Matching a minibinder to the surface of a sulfurtransferase

This site on a sulfurtransferase from Betaproteobacteria asks a binder to solve two chemical problems at once. It offers a nonpolar patch of methionine, valine, cysteine and phenylalanine, but nearby lie histidines and charged side chains that are comfortable in water. A binder has to cover the patch while compensating those polar groups for any water it displaces.

Target sequence: MVEQMDGATVAEARANELAKAVFLDVREPWEFDLARIENSVNIPMSTLVSRVEEVRALQQAADSTSIAPIVVICHHGVRSLQCANFLSKHGLDRLINLSGGIAAWSARVDPTVPQY

Starting binder, 80 residues: MEFDLSDMYDYDPGFIYEDEEHNLAYLVEGEKEDGKYYATVKVFDEDKKTQKTLAELVSDSFEEYKKAVKKFLEEYAAQQ

Here is the predicted structure of the unmutated complex.
């Protein structure tokens, strides 16, 4: 099951339930080079379908008894929802789609992230 | 299989669509450069764990891009 969260909700939750979350950016490398959310990991949608185990490894924390949530990011939240649904079908849990993507994040949460 | 691209934007031109019946994932890598739209259409076979490129399409507008990608995928999926 993939949960939808907007940027304001994600930003607020980073202080508690999303403190350990991995921000997974599924945009292409050229997009990631133009703008990114700080500390995000880029696994492009173009290669994601063959790299599911790499994503699963991102959720594993060495000192935790639970898996880390993954917030999946694309430009406007469309590709990332599709990626999150794909990952969920392949056995991953605690997946969150950033509603409105990095564009909404830039506009409403962190204006230092460039818009393009 | 029908592909609904009506919610796609020219600044977010890629997508993944699952074909659960045939255990395939269709993938479109989209790029906009110098006013043109480039699509690389791929399929990932989840049984064989293989990915192959099906087509590379170039369009002069976003509307042509959506039509070309949709037409190609629908024709390809109908043969599966």
């Amino acid at each position: 099951m993939v949960e939808q969260m907007d940027g304001a909700t994600v930003a607020e939750a980073r202080a508690n339930e999303l403190a350990k979350a991995v921000f997974l950016d599924v945009r292409e490398p050229w997009e990631f080079d133009l703008a990114r959310i700080e500390n995000s990991v880029n696994i492009p949608m173009s290669t994601l379908v063959s790299r599911v185990e790499e994503v699963r490894a991102l959720q594993q924390a060495a000192d935790s008894t639970s898996i880390a949530p993954i917030v999946v990011i694309c430009h406007h939240g469309v590709r990332s929802l599709q990626c999150a649904n794909f990952l969920s079908k392949h056995g991953l849990d605690r997946l969150i789609n950033l509603s409105g993507g990095i564009a909404a994040w830039s506009a409403r949460v962190d204006p230092t992230v460039p818009q393009y | 299989m029908e592909f609904d691209l009506s919610d796609m934007y020219d600044y977010d031109p890629g997508f993944i669509y699952e074909d659960e019946e045939h255990n395939l994932a269709y993938l479109v890598e989209g790029e906009k450069e110098d006013g043109k739209y480039y699509a690389t259409v791929k399929v990932f076979d989840e049984d064989k764990k293989t990915q192959k490129t099906l087509a590379e399409l170039v369009s002069d507008s976003f509307e042509e891009y959506k039509k070309a990608v949709k037409k190609f995928l629908e024709e390809y999926a109908a043969q599966q």

Every structure and every verdict on binding here comes from computational prediction, and none has been measured.

In the starting model, binder Ile16 on strand 2 lies against target Met45 and Cys83, and its backbone hydrogen bonds to target Gln82. Further along that strand, Glu18 rests on target Phe86 and Lys89. Binder Glu29 on strand 3 meets target Ser46, and Phe44 on strand 4 covers target Val49 and Ser50. From the binder's loops, Tyr11 touches target His76, Asp12 and Glu20 form salt bridges with target Arg79 and Lys89 respectively, and Glu46 hydrogen bonds to target His90.

All changes are made in the binder. Each variant is built on and compared with the reference, meaning the best design so far, which at first is the starting binder.

Variant 1. The binder bearing Asp12 to Glu is predicted to perform like the reference. The longer loop side chain keeps the salt bridge with target Arg79, touches target Cys74, and hydrogen bonds to the target backbone at His75, His76, Val78 and Arg79. These added contacts bring no clear advantage, which suggests that the shared negative charge matters more than the extra reach. Asp12 stays.

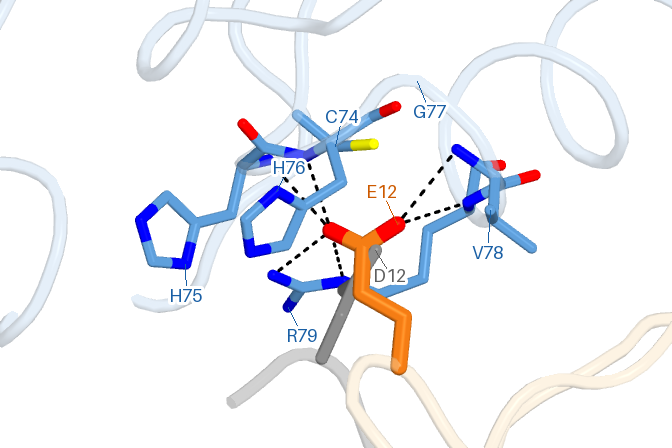
Asp12 to Glu beside target residues Cys74 through Arg79, with the old side chain in gray, the new one in orange and the target's residues in blue. The close-ups each come from a single predicted structure, whose polar contacts are dashed; only those that persist from model to model count as bonds in the text.

Variant 2. Tyr11 to Glu, Gly14 to Asp and Phe44 to Tyr — predicted call: no difference. In the binder's loop, Glu11 hydrogen bonds to target His76 and Asp14 pairs with target Arg79, while on strand 4 Tyr44 covers the same residues as phenylalanine did. Elsewhere, binder Glu20 loses its salt bridge to target Lys89. Gains and losses may cancel, and none of the changes is kept.

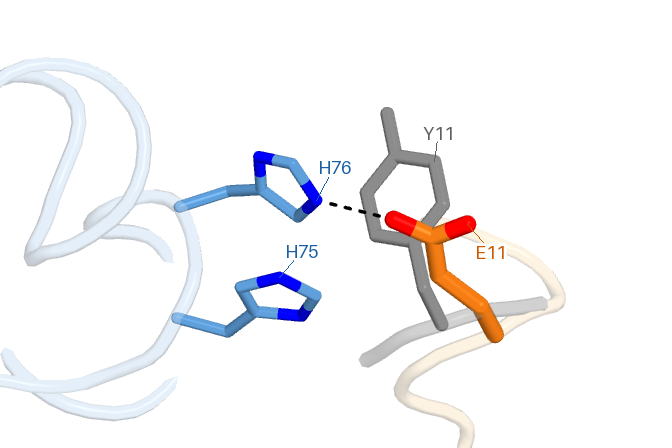
Tyr11 to Glu, with target His75 and His76.

Variant 3. Now, when it comes to Glu18 to Gly, Glu46 to Lys and Gln51 to Ser, predicted binding gets worse. The variant cannot be placed reliably, so any explanation rests on the old contacts. Glycine removes the side chain that lay on target Phe86 and Lys89, and lysine reverses the charge beside target His90. Either could matter more than the change at binder Gln51, which only grazes the target from strand 5. The reference stands.

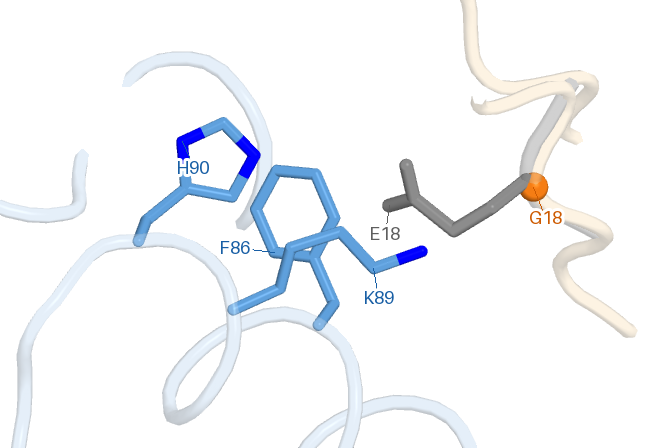
Glu18 to Gly, laid onto the earlier design's pose, with target Phe86, Lys89 and His90.

Variant 4. The binder bearing Tyr11 to Asn, Leu27 to Tyr and Glu46 to Ile underperforms the reference in the prediction and is set aside. Its arrangement on the target is uncertain. Isoleucine cannot reproduce the side-chain hydrogen bond to target His90, asparagine offers target His76 less surface, and tyrosine adds bulk to strand 3 near target Met45 and Ser46. Any of these might contribute.

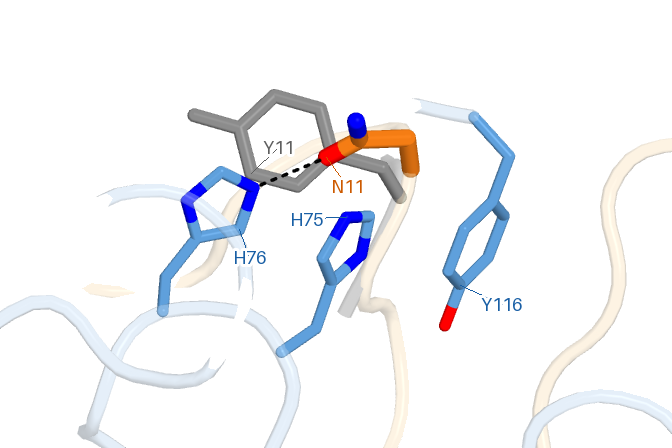
Tyr11 to Asn, with target His75, His76 and Tyr116.

Variant 5. Val28 to Phe — computed call: no difference. This strand 3 valine only brushes target Met45, and the model gives no dependable placement for its replacement. The position probably contributes little to the interface, so a larger nonpolar group may have little to gain there. Val28 is retained.

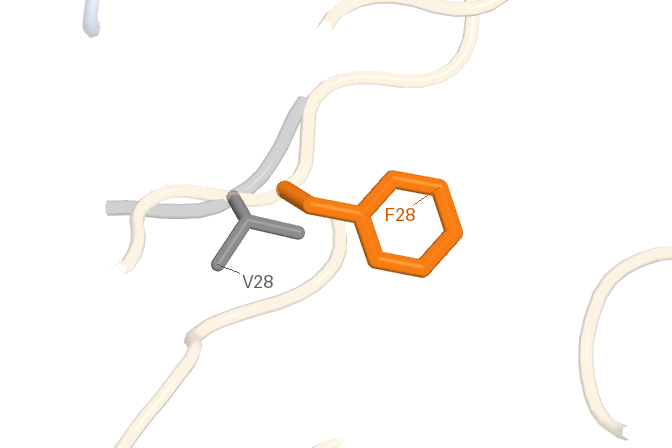
Val28 to Phe, with no target residue close enough to be drawn.

Variant 6. With Glu18 to Asp, Leu27 to Ile and Val28 to Glu, modelled binding gets worse, and no trustworthy complex emerges. Aspartate keeps the charge but is a carbon shorter, so it may fall short of target Phe86 and Lys89. The other changes affect marginal contacts, although replacing valine with a charged residue could unsettle strand 3 itself. All three are dropped.

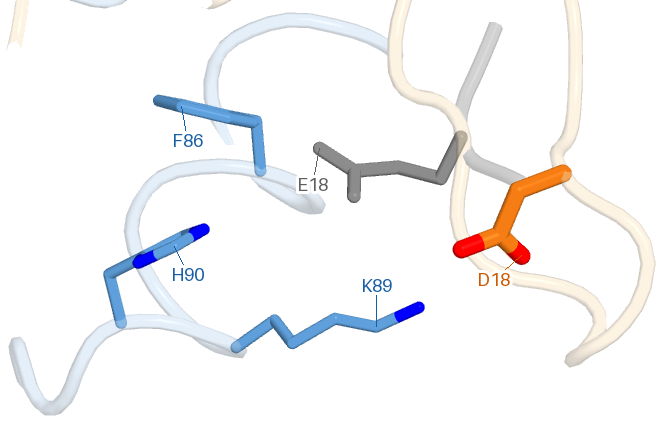
Glu18 to Asp, superimposed on the earlier design's pose, with target Phe86, Lys89 and His90.

Variant 7. The binder bearing Gly14 to Tyr is expected to perform like the reference. The loop glycine makes only glancing contact with target Met45, Arg79 and Gln82, and where the tyrosine settles is unresolved. The contacts do not explain why so much added bulk makes so little difference. Gly14 remains.

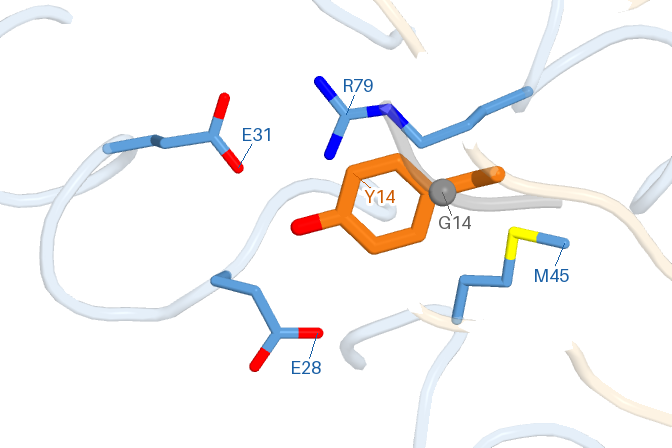
Gly14 to Tyr, with target Glu28, Glu31, Met45 and Arg79.

Variant 8. Asp12 to Trp and Ile16 to Leu — predicted call: worse. Tryptophan gives up the charge that pairs with target Arg79, while leucine moves the branch point of the side chain lying on target Met45 and Cys83. Lost attraction and altered shape are both plausible causes, but the new contacts cannot be read with confidence. Neither change is adopted.

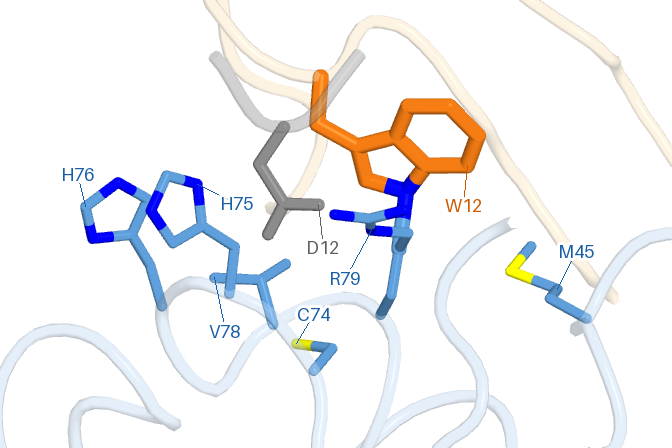
Asp12 to Trp, with target Met45, Cys74, His75, His76, Val78 and Arg79.

Variant 9. When it comes to Asp12 to Arg alone, predicted binding gets worse. Because nothing else changes, the loss belongs to this loop position. No reliable bound structure is available, but the likely reason is that a salt bridge with target Arg79 gives way to repulsion between positive charges. That reading also fits the tolerance for glutamate in variant 1. The reference keeps its aspartate.

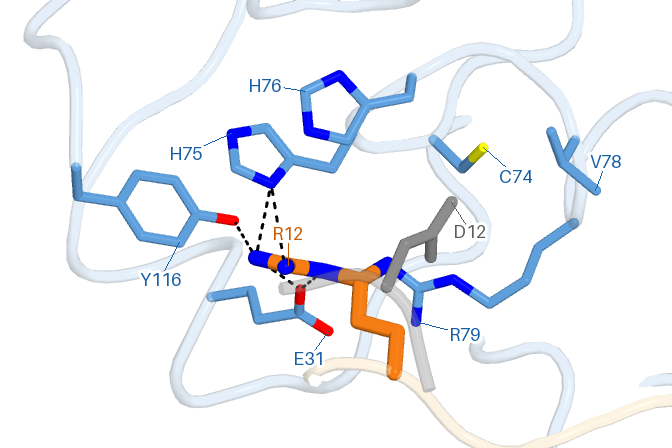
Asp12 to Arg, with target residues including Glu31, His75, His76 and Arg79.

Variant 10. The binder bearing Asp7 to Ser, Phe15 to Met and Phe44 to Ile is computed to underperform the reference. Of the original residues, only Phe44 has substantial contact, with target Val49 and Ser50. Loop residue Asp7 skims target Val78, and Phe15 on strand 2 skims target Met45 and Gln82. Losing the broad ring at position 44 is therefore a reasonable suspect, though the variant's placement is too uncertain to check. Nothing carries forward.

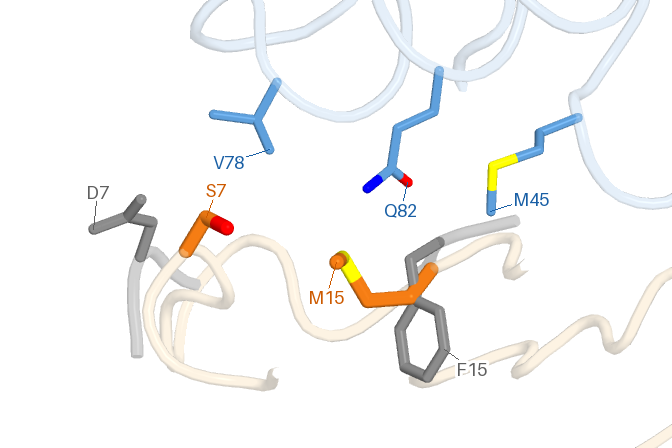
Phe15 to Met and Asp7 to Ser, with target Met45, Val78 and Gln82.

Variant 11. Ile16 to Lys, Glu18 to Asp and Glu20 to Gly — modelled call: worse. Without a dependable complex, the reference suggests several possible costs. Lysine brings a charge to nonpolar target Met45 and Cys83, aspartate shortens the reach toward target Phe86, and glycine removes a salt bridge with target Lys89. Their effects cannot be separated, and the set is discarded.

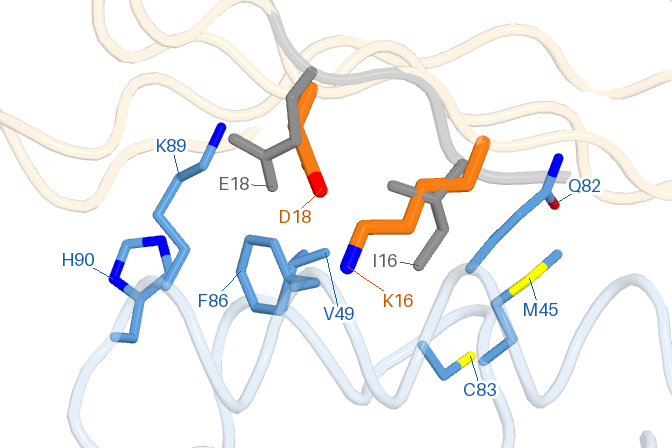
Ile16 to Lys and Glu18 to Asp, laid onto the earlier design's pose, with target residues including Met45, Cys83, Phe86 and Lys89.

Variant 12. With Phe15 to Met by itself, predicted binding stays about where it was. Methionine settles against target Gln82, and binder Asp12 picks up contact with target Val78, without evident benefit. The change is not kept, but it helps interpret variant 10: that loss probably involves position 7, position 44 or the combination.

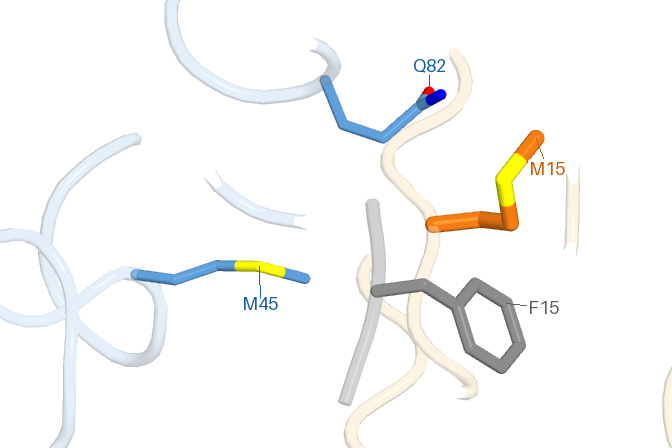
Phe15 to Met, with target Met45 and Gln82.

Variant 13. The binder bearing Tyr11 to Leu, Asp12 to Tyr and Val28 to Ile is predicted to underperform the reference. The loop loses both the ring against target His76 and the acid paired with target Arg79, and no clear binding geometry results. Since position 28 tolerates phenylalanine, the loop changes seem the likelier cause. The reference is unchanged.

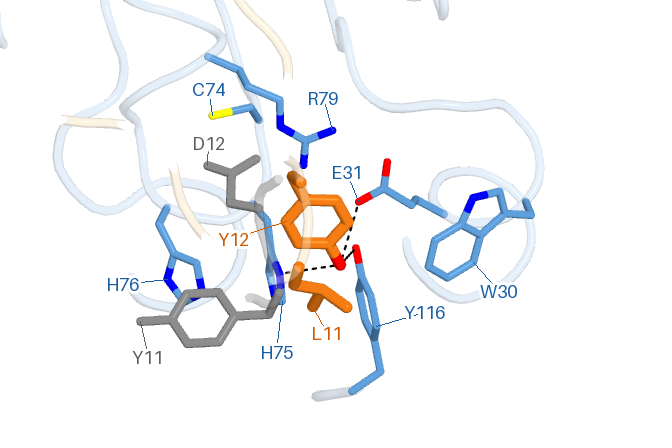
Asp12 to Tyr and Tyr11 to Leu, with target residues including Trp30, His75, His76 and Arg79.

Variant 14. Asp12 to Ile, Tyr17 to Thr and Glu20 to Tyr — computed call: worse. The acids that pair with target Arg79 and Lys89 both disappear, which may account for the loss, although the new interface is poorly defined. Tyr17 on strand 2 has no steady target contact, but replacing it could affect the binder's own fold. These changes are left behind.

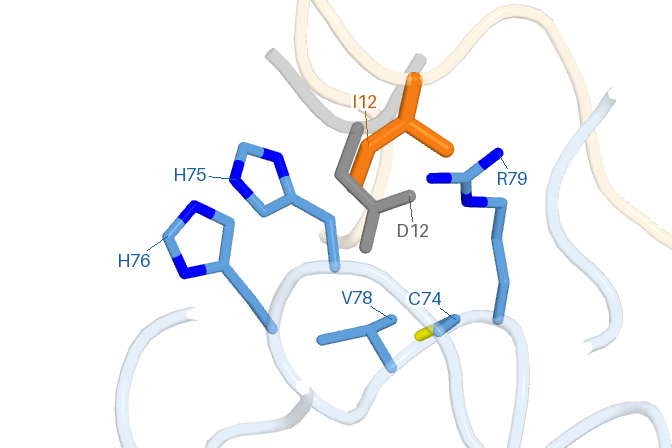
Asp12 to Ile, with target Cys74, His75, His76, Val78 and Arg79.

Variant 15. Now, when it comes to Ile16 to Met, predicted binding gets better. This strand 2 residue keeps its contact with target Met45 and its backbone hydrogen bond to target Gln82, while trading target Cys83 for Val49 and Phe86. Methionine is long, flexible and unbranched, so it seems to reach across the nonpolar patch better than isoleucine or leucine, without the charge of lysine. This variant becomes the reference.

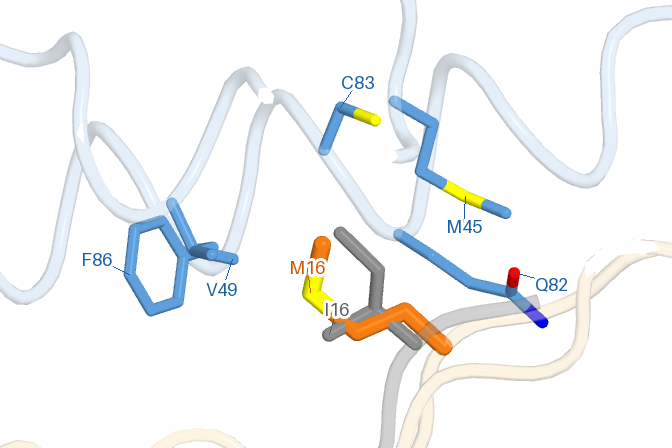
Ile16 to Met, with target Met45, Val49, Gln82, Cys83 and Phe86.

Variant 16. The binder bearing Glu18 to Lys, Glu46 to Gly and Lys49 to Asn is predicted to underperform the reference by a wide margin. In the current reference, binder Glu18 and Glu46 both touch target Phe86 and form salt bridges with target Lys89, and Glu46 also hydrogen bonds to target His90. Reversing one charge and deleting the other plausibly dismantles this cluster, whereas Lys49 on strand 5 has little contact to lose. The variant finds no convincing placement and is rejected.

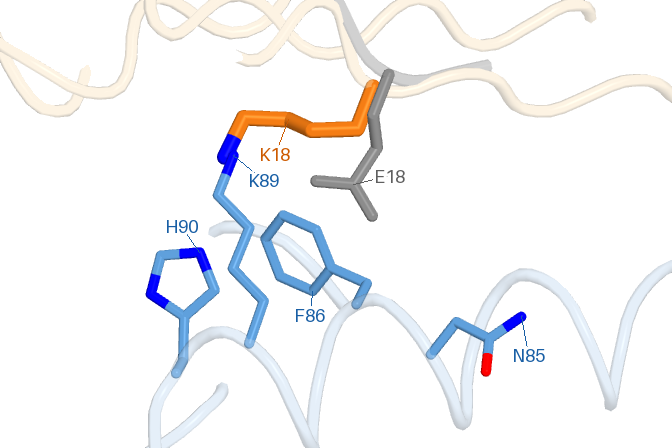
Glu18 to Lys, superimposed on the earlier design's pose, with target Asn85, Phe86, Lys89 and His90.

Variant 17. Tyr9 to Leu, Phe15 to Gly and Glu18 to Met — predicted call: far better. Loop residue Leu9 lies against target His76 and Val78, where tyrosine had no steady contact. Binder Met18 gives up a salt bridge but stretches along target Asn85, Phe86 and Lys89, suggesting that nonpolar reach can serve here in place of negative charge. Binder Gly15 stays peripheral, and binder Glu29 loses contact with target Ser46. No single change can claim the gain, and all three enter the reference.

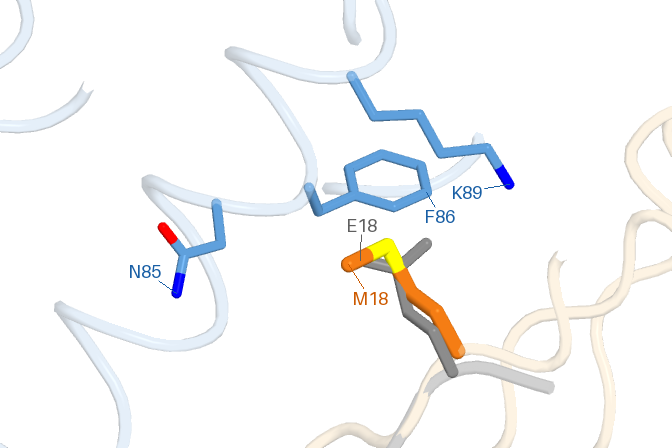
Glu18 to Met, with target Asn85, Phe86 and Lys89.

Variant 18. With Tyr11 to Asp and Phe44 to Tyr, modelled binding gets better. Aspartate keeps the loop against target His76 and adds a hydrogen bond to it, while tyrosine preserves the aromatic cover over target Val49 and Ser50. The new bond is a tempting explanation, but variant 2 had a similar bond and the same tyrosine without improving, so side-chain length or the surrounding sequence may matter. Both changes are carried forward.

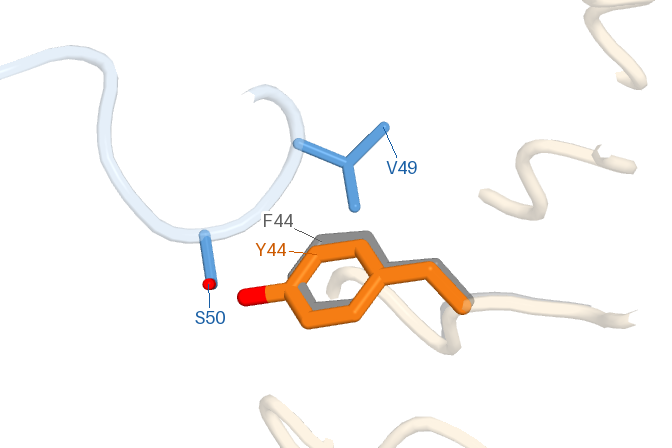
Phe44 to Tyr, with target Val49 and Ser50.

Variant 19. The binder bearing Ala25 to Val, Leu27 to Ile and Glu31 to Lys is predicted to outperform the reference. All three sit on strand 3. Val25 rests on target Val49 and Phe86, which alanine hardly reached, Ile27 keeps target Val49 but releases target Ser46, and Lys31 gains contact with target Trp30. Binder Met16 exchanges target Val49 for Gln82. Fuller nonpolar packing, perhaps helped by the preference of valine and isoleucine for strands, appears to outweigh the approach of binder Asp12 and Glu29 to like charges at target Glu31 and Glu28. The changes are kept together, with their individual shares unknown.

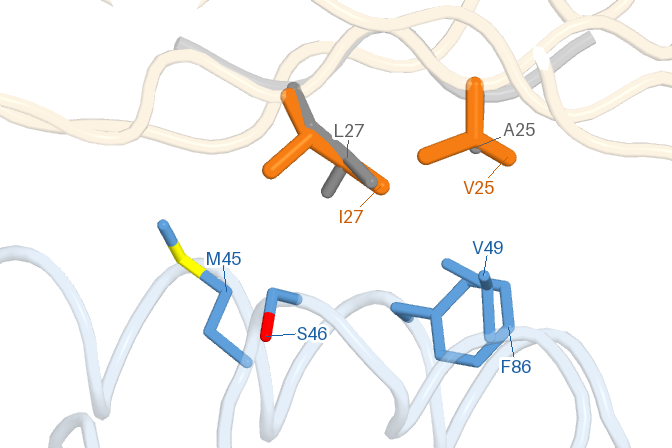
Leu27 to Ile and Ala25 to Val, with target Met45, Ser46, Val49 and Phe86.

The best design overall is variant 19, which is predicted to bind far better than the start and has a confidently modelled interface. It differs from the starting binder in carrying Leu9, Asp11, Gly15, Met16, Met18, Val25, Ile27, Lys31 and Tyr44.

Final binder sequence: MEFDLSDMLDDDPGGMYMDEEHNLVYIVEGKKEDGKYYATVKVYDEDKKTQKTLAELVSDSFEEYKKAVKKFLEEYAAQQ

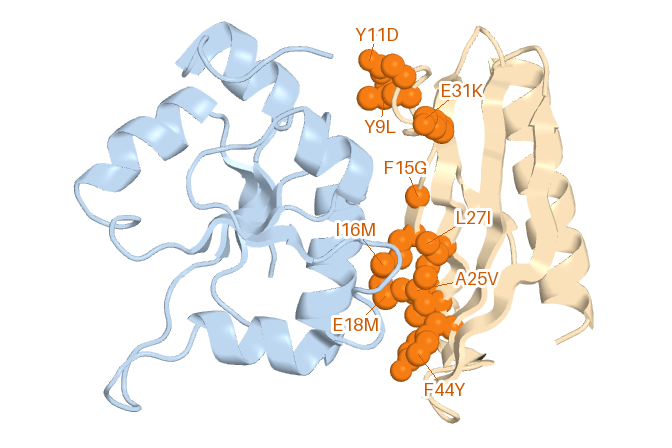
The whole final complex, with the target in pale blue, the binder in pale orange and the side chains that differ from the start as orange spheres.

Against this target, the predictions favor long, flexible, uncharged side chains on binder strand 2. Methionine at position 16 covers target Met45, Cys83 and Phe86 while its backbone bonds to target Gln82, and it is the only gain traced to a single change. Methionine at 18 extends the cover to target Asn85 and Lys89. Around them, with support only from combined changes, the favored pattern has branched nonpolar residues at 25 and 27 and an aromatic ring at 44 against target Val49, leucine at 9 against target His76 and Val78, and lysine at 31 against target Trp30.

In the binder's loops, the predictions favor acids: aspartate or glutamate at 12 for target Arg79 and, less certainly, aspartate at 11 for target His76 and glutamate at 46 for target Lys89 and His90. The clearest thing to avoid is arginine at 12. Variants also fare worse when their changes include losing the acid at 12 or 46, leucine or lysine at 16, a short or positive residue at 18, or isoleucine at 44. Single changes at the marginal positions 14, 15 and 28 leave predicted binding about the same.